Researcher: The target is an IrrE N-terminal-like domain-containing protein from Selenomonadaceae, possibly a single domain of it. The site spans helices, strands and loops.

Target sequence: MRKNIKLRVKNLVNKYQTADPFALAKELDVNILYVPLPEKIRGILVRVLRKKTILLNDKLNYEAQKIVICHELGHVRMHWHAGYFFQHEGIYYSPARYECEANEFAIHLLNYSSDFIYDKDYILEVLAKENPNPYEVHKIINALMQIENI

Starting minibinder: SEEETEEELDEIDEAGAKSSLPEFGELLMRKGFSKEGALFIIMLNIAVLKFLASQGNKRAARIYERHKREMQQ

Computed backbone of the complex, before any changes:
Amino acid sequence: MRKNIKLRVKNLVNKYQTADPFALAKELDVNILYVPLPEKIRGILVRVLRKKTILLNDKLNYEAQKIVICHELGHVRMHWHAGYFFQHEGIYYSPARYECEANEFAIHLLNYSSDFIYDKDYILEVLAKENPNPYEVHKIINALMQIENI
Amino acid sequence: SEEETEEELDEIDEAGAKSSLPEFGELLMRKGFSKEGALFIIMLNIAVLKFLASQGNKRAARIYERHKREMQQ
Repeated sequence: MRKNIKLRVKNLVNKYQTADPFALAKELDVNILYVPLPEKIRGILVRVLRKKTILLNDKLNYEAQKIVICHELGHVRMHWHAGYFFQHEGIYYSPARYECEANEFAIHLLNYSSDFIYDKDYILEVLAKENPNPYEVHKIINALMQIENI
Repeated sequence: SEEETEEELDEIDEAGAKSSLPEFGELLMRKGFSKEGALFIIMLNIAVLKFLASQGNKRAARIYERHKREMQQ
């Protein structure tokens, strides 16, 4: 049975009285960590010690950050055990069905308010990703090892 | 299936917290990850542990320091 994603967004917004993805991440106890990721990797949701953290590409402009966070919050709400786990036979794996559901969630959440309406094609273009190749994985690992902003 | 995926994610999260890095890597490769993919997941886990420690999570700090020592060997 197909999930009612529009309803899940409505329930989330009603529960926390906000559609702001940054505020919702805080309410859902989801951390946001900015990382110098390769261009085609916008964000990575990971789960460590049962806490979810969005590793967000530090080169995203503000609007792209909102779009990517909404997408990752879709994973948080609908794929609640999801995290960094989809590394299979290579570098990165996420079931196509889960990605489609998270994209739909992001579309509904971003356009929940009538104050600002995002074009669906623009949202999907921002969310379009390819799996990192081995060289890009190496760059991500190096970037993660150099996080010293504590 | 979703149920199998959820159990796999719980096992990986537990291993990241409790296992040595070689044991964690072995688990990941048994789950079908390549060596490079396992290293990627290990390094993501370590980076997030460091971040959680910086936020005051004492368990994360202990685990991070253990992994840091393991990496230096």

Modeller: Every structure and binding outcome here is computed, and none comes from an assay. The binder's third helix lies along a largely hydrophobic surface, while its first helix meets target Arg47, Arg50 and the loop around Tyr84. Mutations are always in the binder, and the residues they touch are the target's. The starting design is the current lead until another outranks it.

Researcher: Binder Leu49 rests against target Val48 and Leu49. How would leucine 49 to methionine change the interaction?

Modeller: It likely wouldn't change predicted binding, so leucine stays. Methionine, also hydrophobic, keeps both contacts.

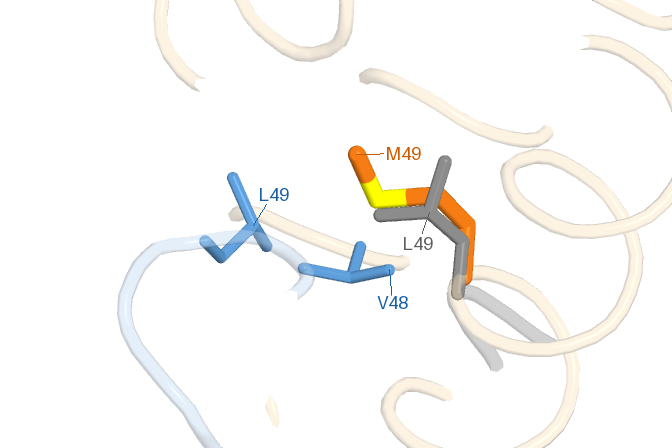
Leucine 49 to methionine, with the old side chain gray, the new one orange, and target Val48 and Leu49 blue. Dashes in these pictures mark polar contacts in a single prediction; the text goes by what most predictions agree on, which may be fewer bonds.

Researcher: Leu39 touches Ile141, Lys50 meets Ile150 and hydrogen-bonds to the Ile147 backbone, and Phe51 covers Asn31 and Leu33. With leucine 39 to methionine, lysine 50 to phenylalanine and phenylalanine 51 to glutamine, would binding stay the same?

Modeller: No, it is predicted to decrease. The pose shifts: Met39 has no stable partner, Phe50 meets Met145, and Gln51 reaches Leu33 and Leu144. Packing lost elsewhere along the third helix may outweigh the new hydrogen bonds.

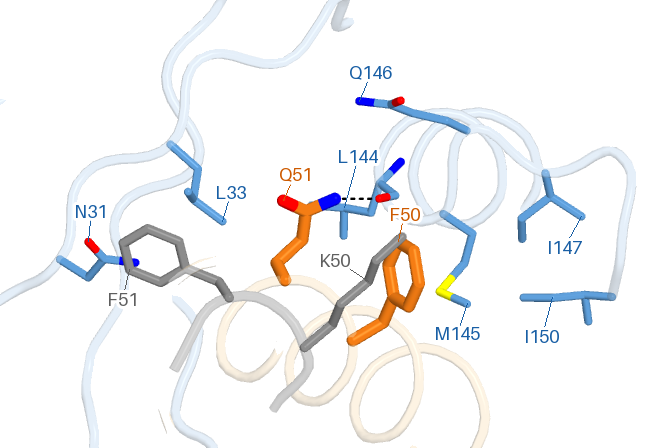
Phenylalanine 51 to glutamine and lysine 50 to phenylalanine, with target Leu33, Leu144 and Met145.

Researcher: Gly32 has no stable partner, Phe40 touches Val137 and Ile140, and Ala47 touches Leu144. How would you classify glycine 32 to asparagine, phenylalanine 40 to arginine and alanine 47 to tyrosine?

Modeller: Predicted binding is decreased. Asn32 stays free, Arg40 meets His138 and Ile141, and Tyr47 reaches Leu33, Met145 and their neighbours. Charge and extra bulk may fit this hydrophobic surface poorly.

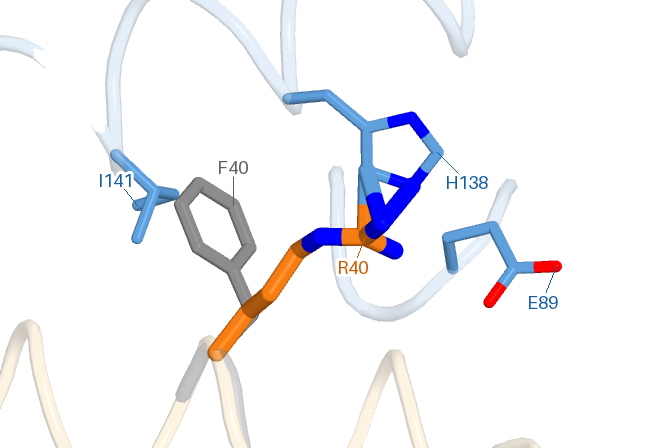
Phenylalanine 40 to arginine, with target His138 and Ile141.

Researcher: Glu6, in the first helix, grazes Trp80. What would glutamate 6 to phenylalanine do?

Modeller: Probably nothing to modelled binding. The ring settles against Trp80, but that contact apparently adds little.

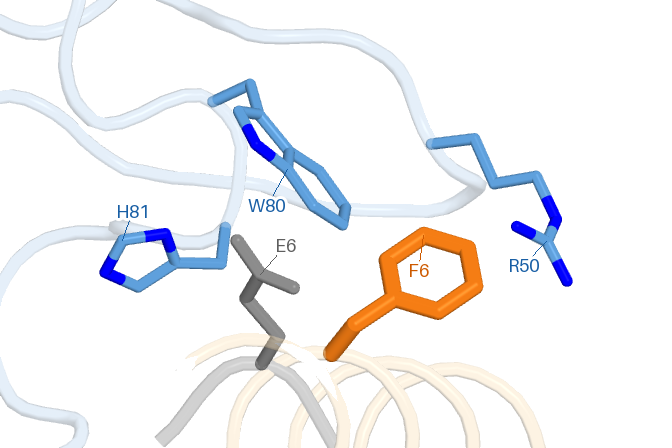
Glutamate 6 to phenylalanine, with target Trp80 and His81.

Researcher: Binder Val48 touches target Val46 and Val48, and Lys50 bonds to the Ile147 backbone. Would binding hold with valine 48 to leucine and lysine 50 to isoleucine?

Modeller: No, it is expected to fall. Leu48 keeps the same partners, while Ile50 touches Glu148 and Ile150 without the hydrogen bond. Binder Phe33, Phe40 and Leu44 also lose contacts, suggesting a poorer overall fit.

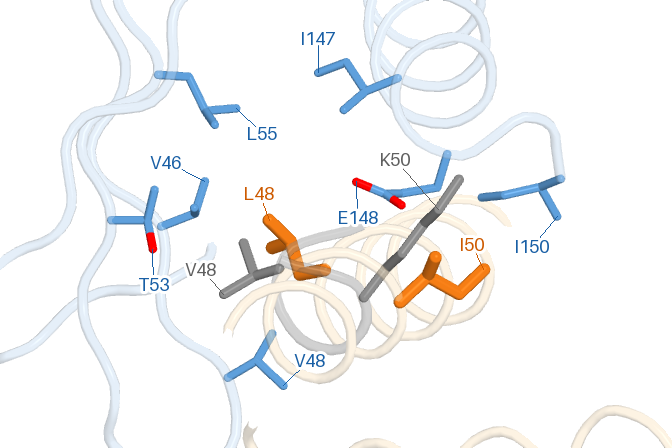
Valine 48 to leucine and lysine 50 to isoleucine, with target Val46, Val48 and Ile150.

Researcher: Phe33, in a loop, lies against Phe85, Phe86 and Gln87. How does phenylalanine 33 to methionine rate?

Modeller: Unchanged, by prediction. Methionine makes no lasting contact, so the ring's packing there seems dispensable.

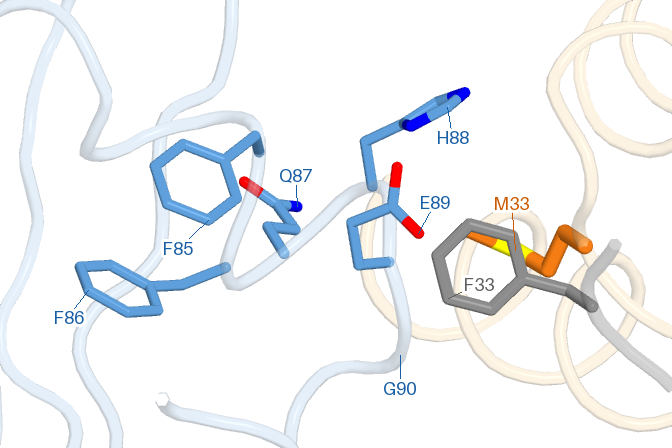
Phenylalanine 33 to methionine, with target Phe85, Phe86 and Gln87.

Researcher: Leu9 touches His81, Phe33 lies on that same target loop, and Met71 brushes Met145. How would leucine 9 to phenylalanine, phenylalanine 33 to valine and methionine 71 to arginine affect binding?

Modeller: The prediction is about the same, so the start remains the current lead. Phe9 adds Tyr84, Arg71 forms a salt bridge with Glu148, and Val33 lets go. Gains and losses may cancel.

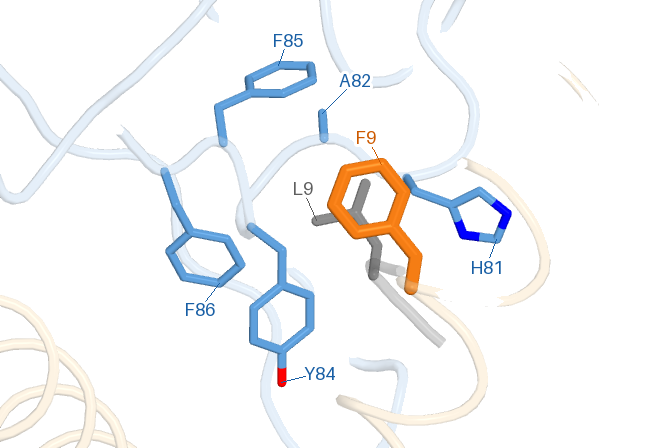
Leucine 9 to phenylalanine, with target His81 and Tyr84.

Researcher: Glu4, in the opening loop, has no regular partner. If glutamate 4 to leucine were the only difference, would binding remain the same?

Modeller: No, predicted binding increases, and this becomes the current lead. Leu4 lies against Tyr84, plausibly because a nonpolar side chain suits the aromatic ring better than a carboxylate. The gain comes despite Lys50 losing its hydrogen bond.

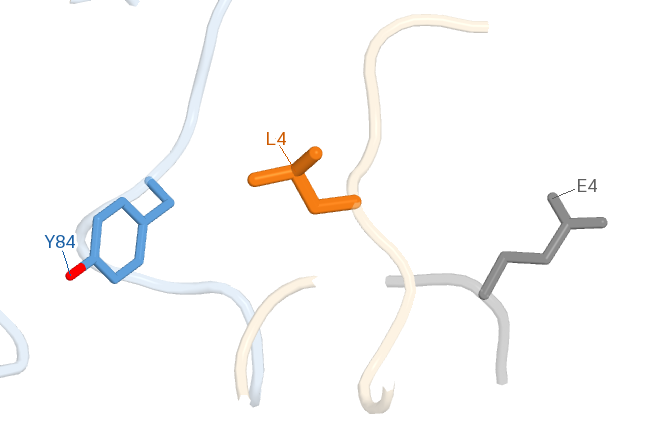
Glutamate 4 to leucine, with target Tyr84.

Researcher: Gly32 now grazes His88, and Ala60 grazes target Leu49. How would you class glycine 32 to asparagine with alanine 60 to glycine?

Modeller: Computed binding is unchanged, so neither is kept. Asn32 only skims Gln87 and Gly90, and Gly60 remains just as peripheral.

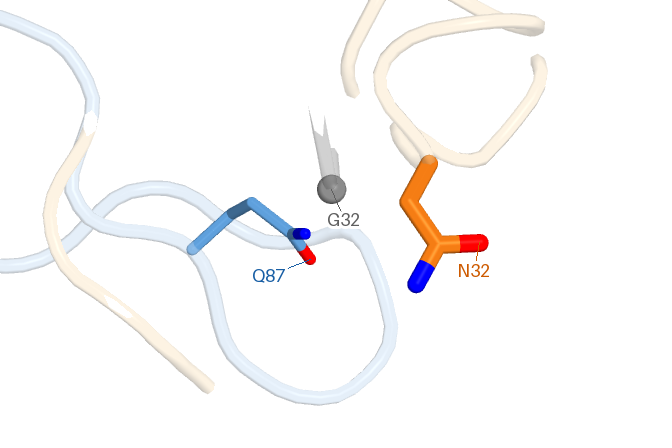
Glycine 32 to asparagine, with target Gln87.

Researcher: Leu9 touches His81 and Tyr84, Gly37 brushes Ile91, and Leu44 touches Val46. What would leucine 9 to alanine, glycine 37 to glutamate and leucine 44 to alanine do to the interaction?

Modeller: They are predicted to strengthen it, and all three enter the current lead. Both alanines make only faint contact, while Glu37 hydrogen-bonds to the Gly90 backbone. The pose shifts, bringing binder Glu3 onto His81 and Phe40 onto Val46. That reseating may explain the gain, but no single mutation can be credited.

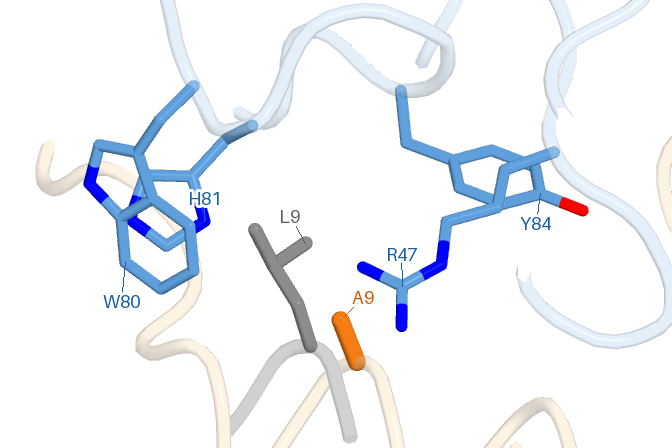
Leucine 9 to alanine, with target Arg47, His81 and Tyr84.

Researcher: Asp13 forms a salt bridge with Arg47 and bonds to the Arg50 backbone. Phe33 touches Ile91, and Met71 touches Glu148 and Ile150. Would binding be the same after aspartate 13 to tryptophan, phenylalanine 33 to methionine and methionine 71 to lysine?

Modeller: No, predicted binding drops sharply. Trp13 leaves the arginines for Tyr84, Met33 meets Phe86, and Lys71 pairs with Glu148. Losing a compact acid beside two positive charges is the likeliest cause, though it isn't isolated.

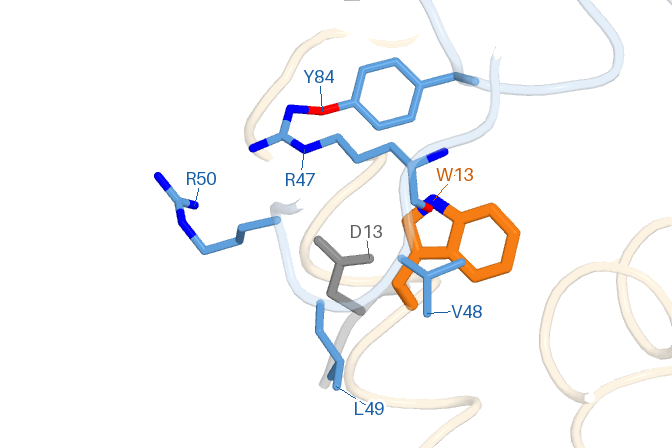
Aspartate 13 to tryptophan, with target Arg47, Arg50 and Tyr84.

Researcher: Glu3 contacts His81 and Tyr98, Leu4 contacts His81 and Tyr84, and Glu37 bonds to Gly90. How do glutamate 3 to methionine, leucine 4 to threonine and glutamate 37 to threonine rate?

Modeller: Unchanged in the predictions, so the current lead stands. Met3 finds Phe85 and Pro95, and Thr37 touches Gly90 without bonding. Thr4 stays on Tyr84 and hydrogen-bonds to that loop's backbone, perhaps compensating.

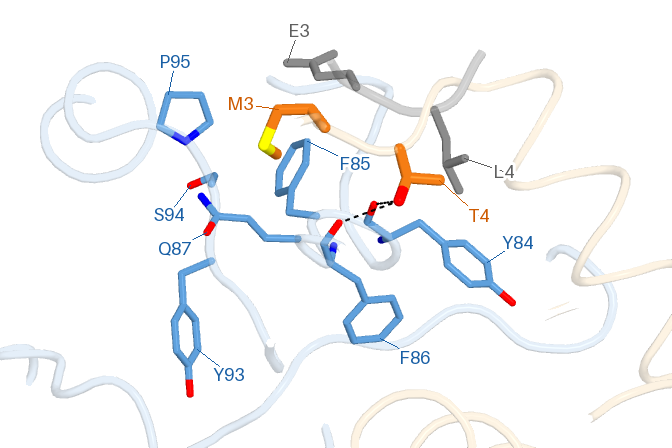
Glutamate 3 to methionine and leucine 4 to threonine, with target Tyr84, Phe85 and Pro95.

Researcher: Glu36 skims Pro134, Val137, His138 and Ile141, next to Glu37 on Gly90. How would glutamate 36 to phenylalanine and glutamate 37 to tyrosine alter binding?

Modeller: No real change is expected. Phe36 makes only glancing contact, and Tyr37 trades Gly90 for Glu89, Val137 and a bond to the Pro132 backbone, seemingly an even exchange.

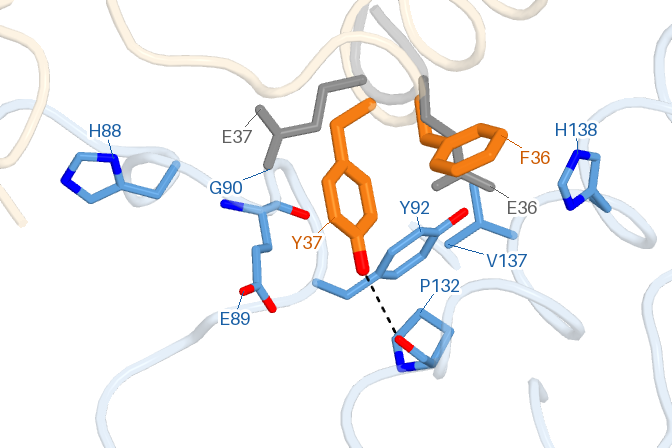
Glutamate 37 to tyrosine and glutamate 36 to phenylalanine, with target Glu89, Pro132 and Val137.

Researcher: Leu4 holds His81 and Tyr84, Ala9 grazes Arg47, and Asp10 pairs with Arg47 and Arg50. Would binding stay level with leucine 4 to isoleucine, alanine 9 to aspartate and aspartate 10 to glutamate?

Modeller: No, modelled binding decreases. Glu10 keeps both salt bridges, but Asp9 gains one with Arg47 while Asp13 loses its own, so the acids may compete. Ile4 also slips almost clear of Tyr84.

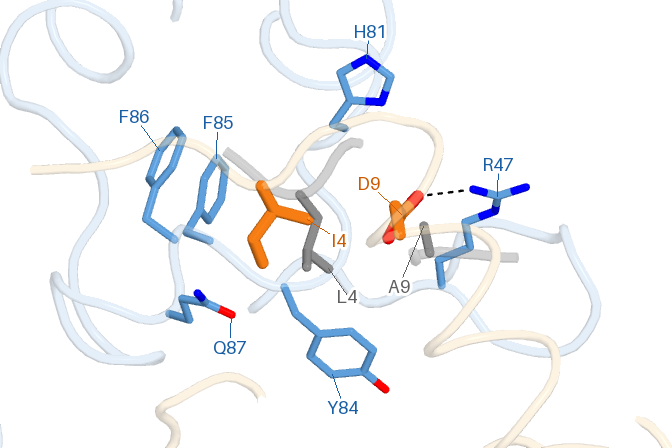
Leucine 4 to isoleucine and alanine 9 to aspartate, with target Arg47, His81 and Tyr84.

Researcher: Ala9 lightly touches Arg47, as Glu36 does the target helix around Val137. How would you classify alanine 9 to leucine with glutamate 36 to leucine?

Modeller: Predicted binding is increased, making this the current lead. Leu9 nestles against Arg47, His81 and Tyr84, and Leu36 against Pro134, Val137 and His138. Both plausibly bury surface that was loosely covered, though their shares can't be separated.

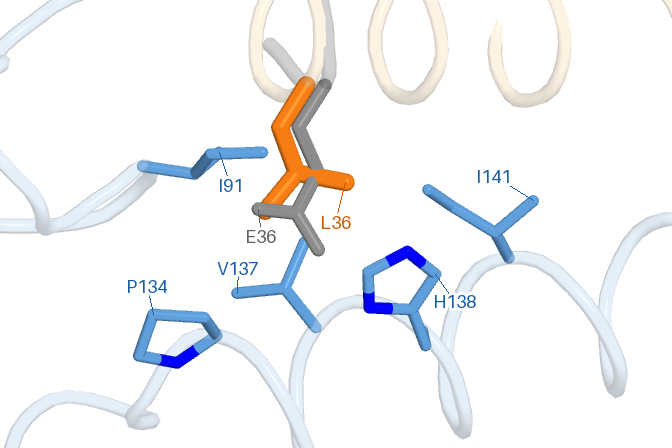
Glutamate 36 to leucine, with target Pro134, Val137 and His138.

Researcher: Glu8 has no consistent contact, and Ala44 brushes target Val46, Val48 and Leu144. What would glutamate 8 to aspartate and alanine 44 to leucine change?

Modeller: Likely nothing in computed binding, so neither is kept. Asp8 stays free. Leu44 reaches Val46 and Leu144 as binder Phe40 loses them, suggesting the two side chains share that space.

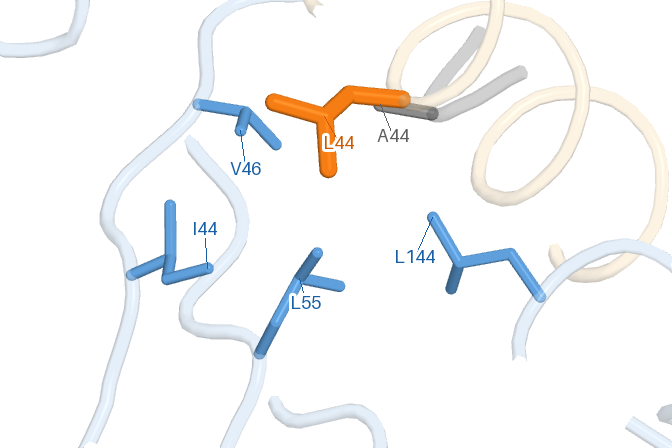
Alanine 44 to leucine, with target Val46 and Leu144.

Researcher: Phe40 now sits among Ile44, Val46, Ile91, Tyr92, Ile140, Ile141 and Leu144, and binder Val48 touches target Val48 and Thr53. Would binding be the same with phenylalanine 40 to leucine and valine 48 to threonine?

Modeller: No, it is predicted to weaken. Leu40 reaches only Val137, Ile140 and Ile141, while Thr48 keeps its partners but brings a hydroxyl to a mostly nonpolar patch. An underfilled pocket, the added polarity or both could be responsible.

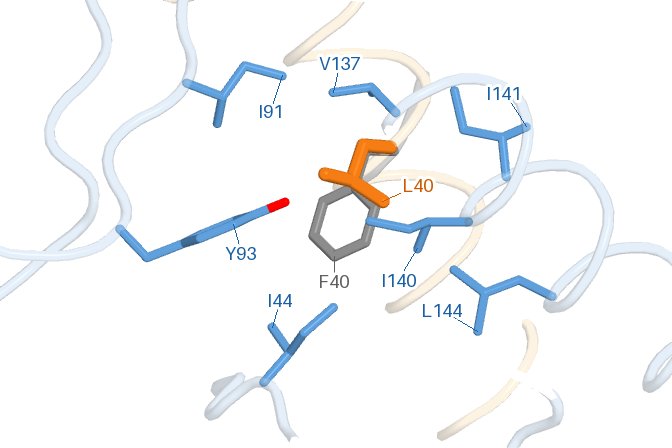
Phenylalanine 40 to leucine, with target Ile44, Ile91, Ile140 and Leu144.

Researcher: Leu39 leans on Ile141. How does leucine 39 to valine rate?

Modeller: Predicted binding is unchanged, and leucine stays. Valine still reaches Ile141, so a smaller hydrophobic side chain seems sufficient.

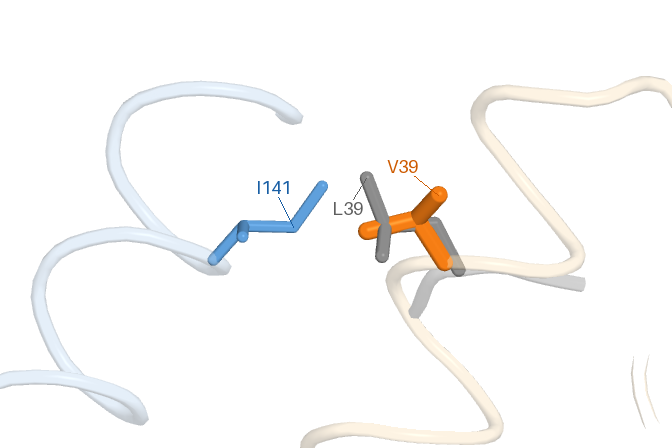
Leucine 39 to valine, with target Ile141.

Researcher: Which design comes out best overall?

Modeller: The one combining glutamate 4 to leucine, glutamate 36 to leucine, glycine 37 to glutamate and leucine 44 to alanine, with position 9 back at leucine. Its predicted binding is far better than the start's, and its interface is modelled with confidence.

Its sequence: SEELTEEELDEIDEAGAKSSLPEFGELLMRKGFSKLEALFIIMANIAVLKFLASQGNKRAARIYERHKREMQQ

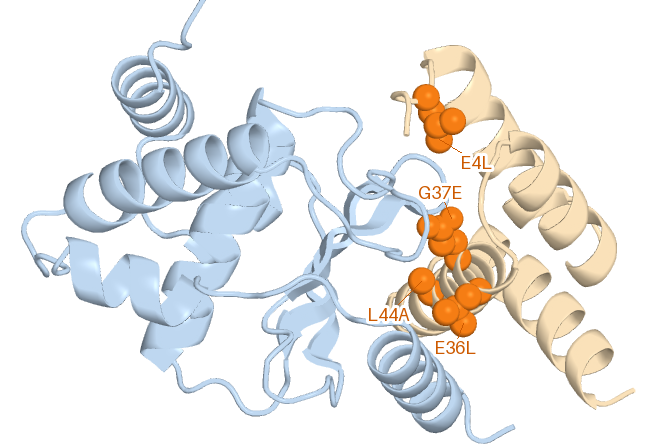
The final complex, with the target pale blue, the binder pale orange, and side chains that differ from the start as orange spheres.

Researcher: What does this target want from a binder?

Modeller: The predictions favor a hydrophobic face on the third helix: Phe40 filling the pocket between target Val46, Ile91 and Leu144, Leu36 against Pro134 and Val137, and binder Val48 and Phe51 on the strands. They also favor acids at binder positions 10 and 13, facing Arg47 and Arg50, and leucines at 4 and 9 covering Tyr84. Only Leu4 shows its benefit as a lone mutation, so the rest is inferred from combinations and contacts.

Binder positions 33, 39, 44 and 49 tolerate other nonpolar side chains. The things to avoid, each seen only alongside other mutations, are bulk in place of Asp13, another acid at 9, a charged or smaller residue at 40, a larger or polar one at 48, and a hydrophobic replacement for Lys50.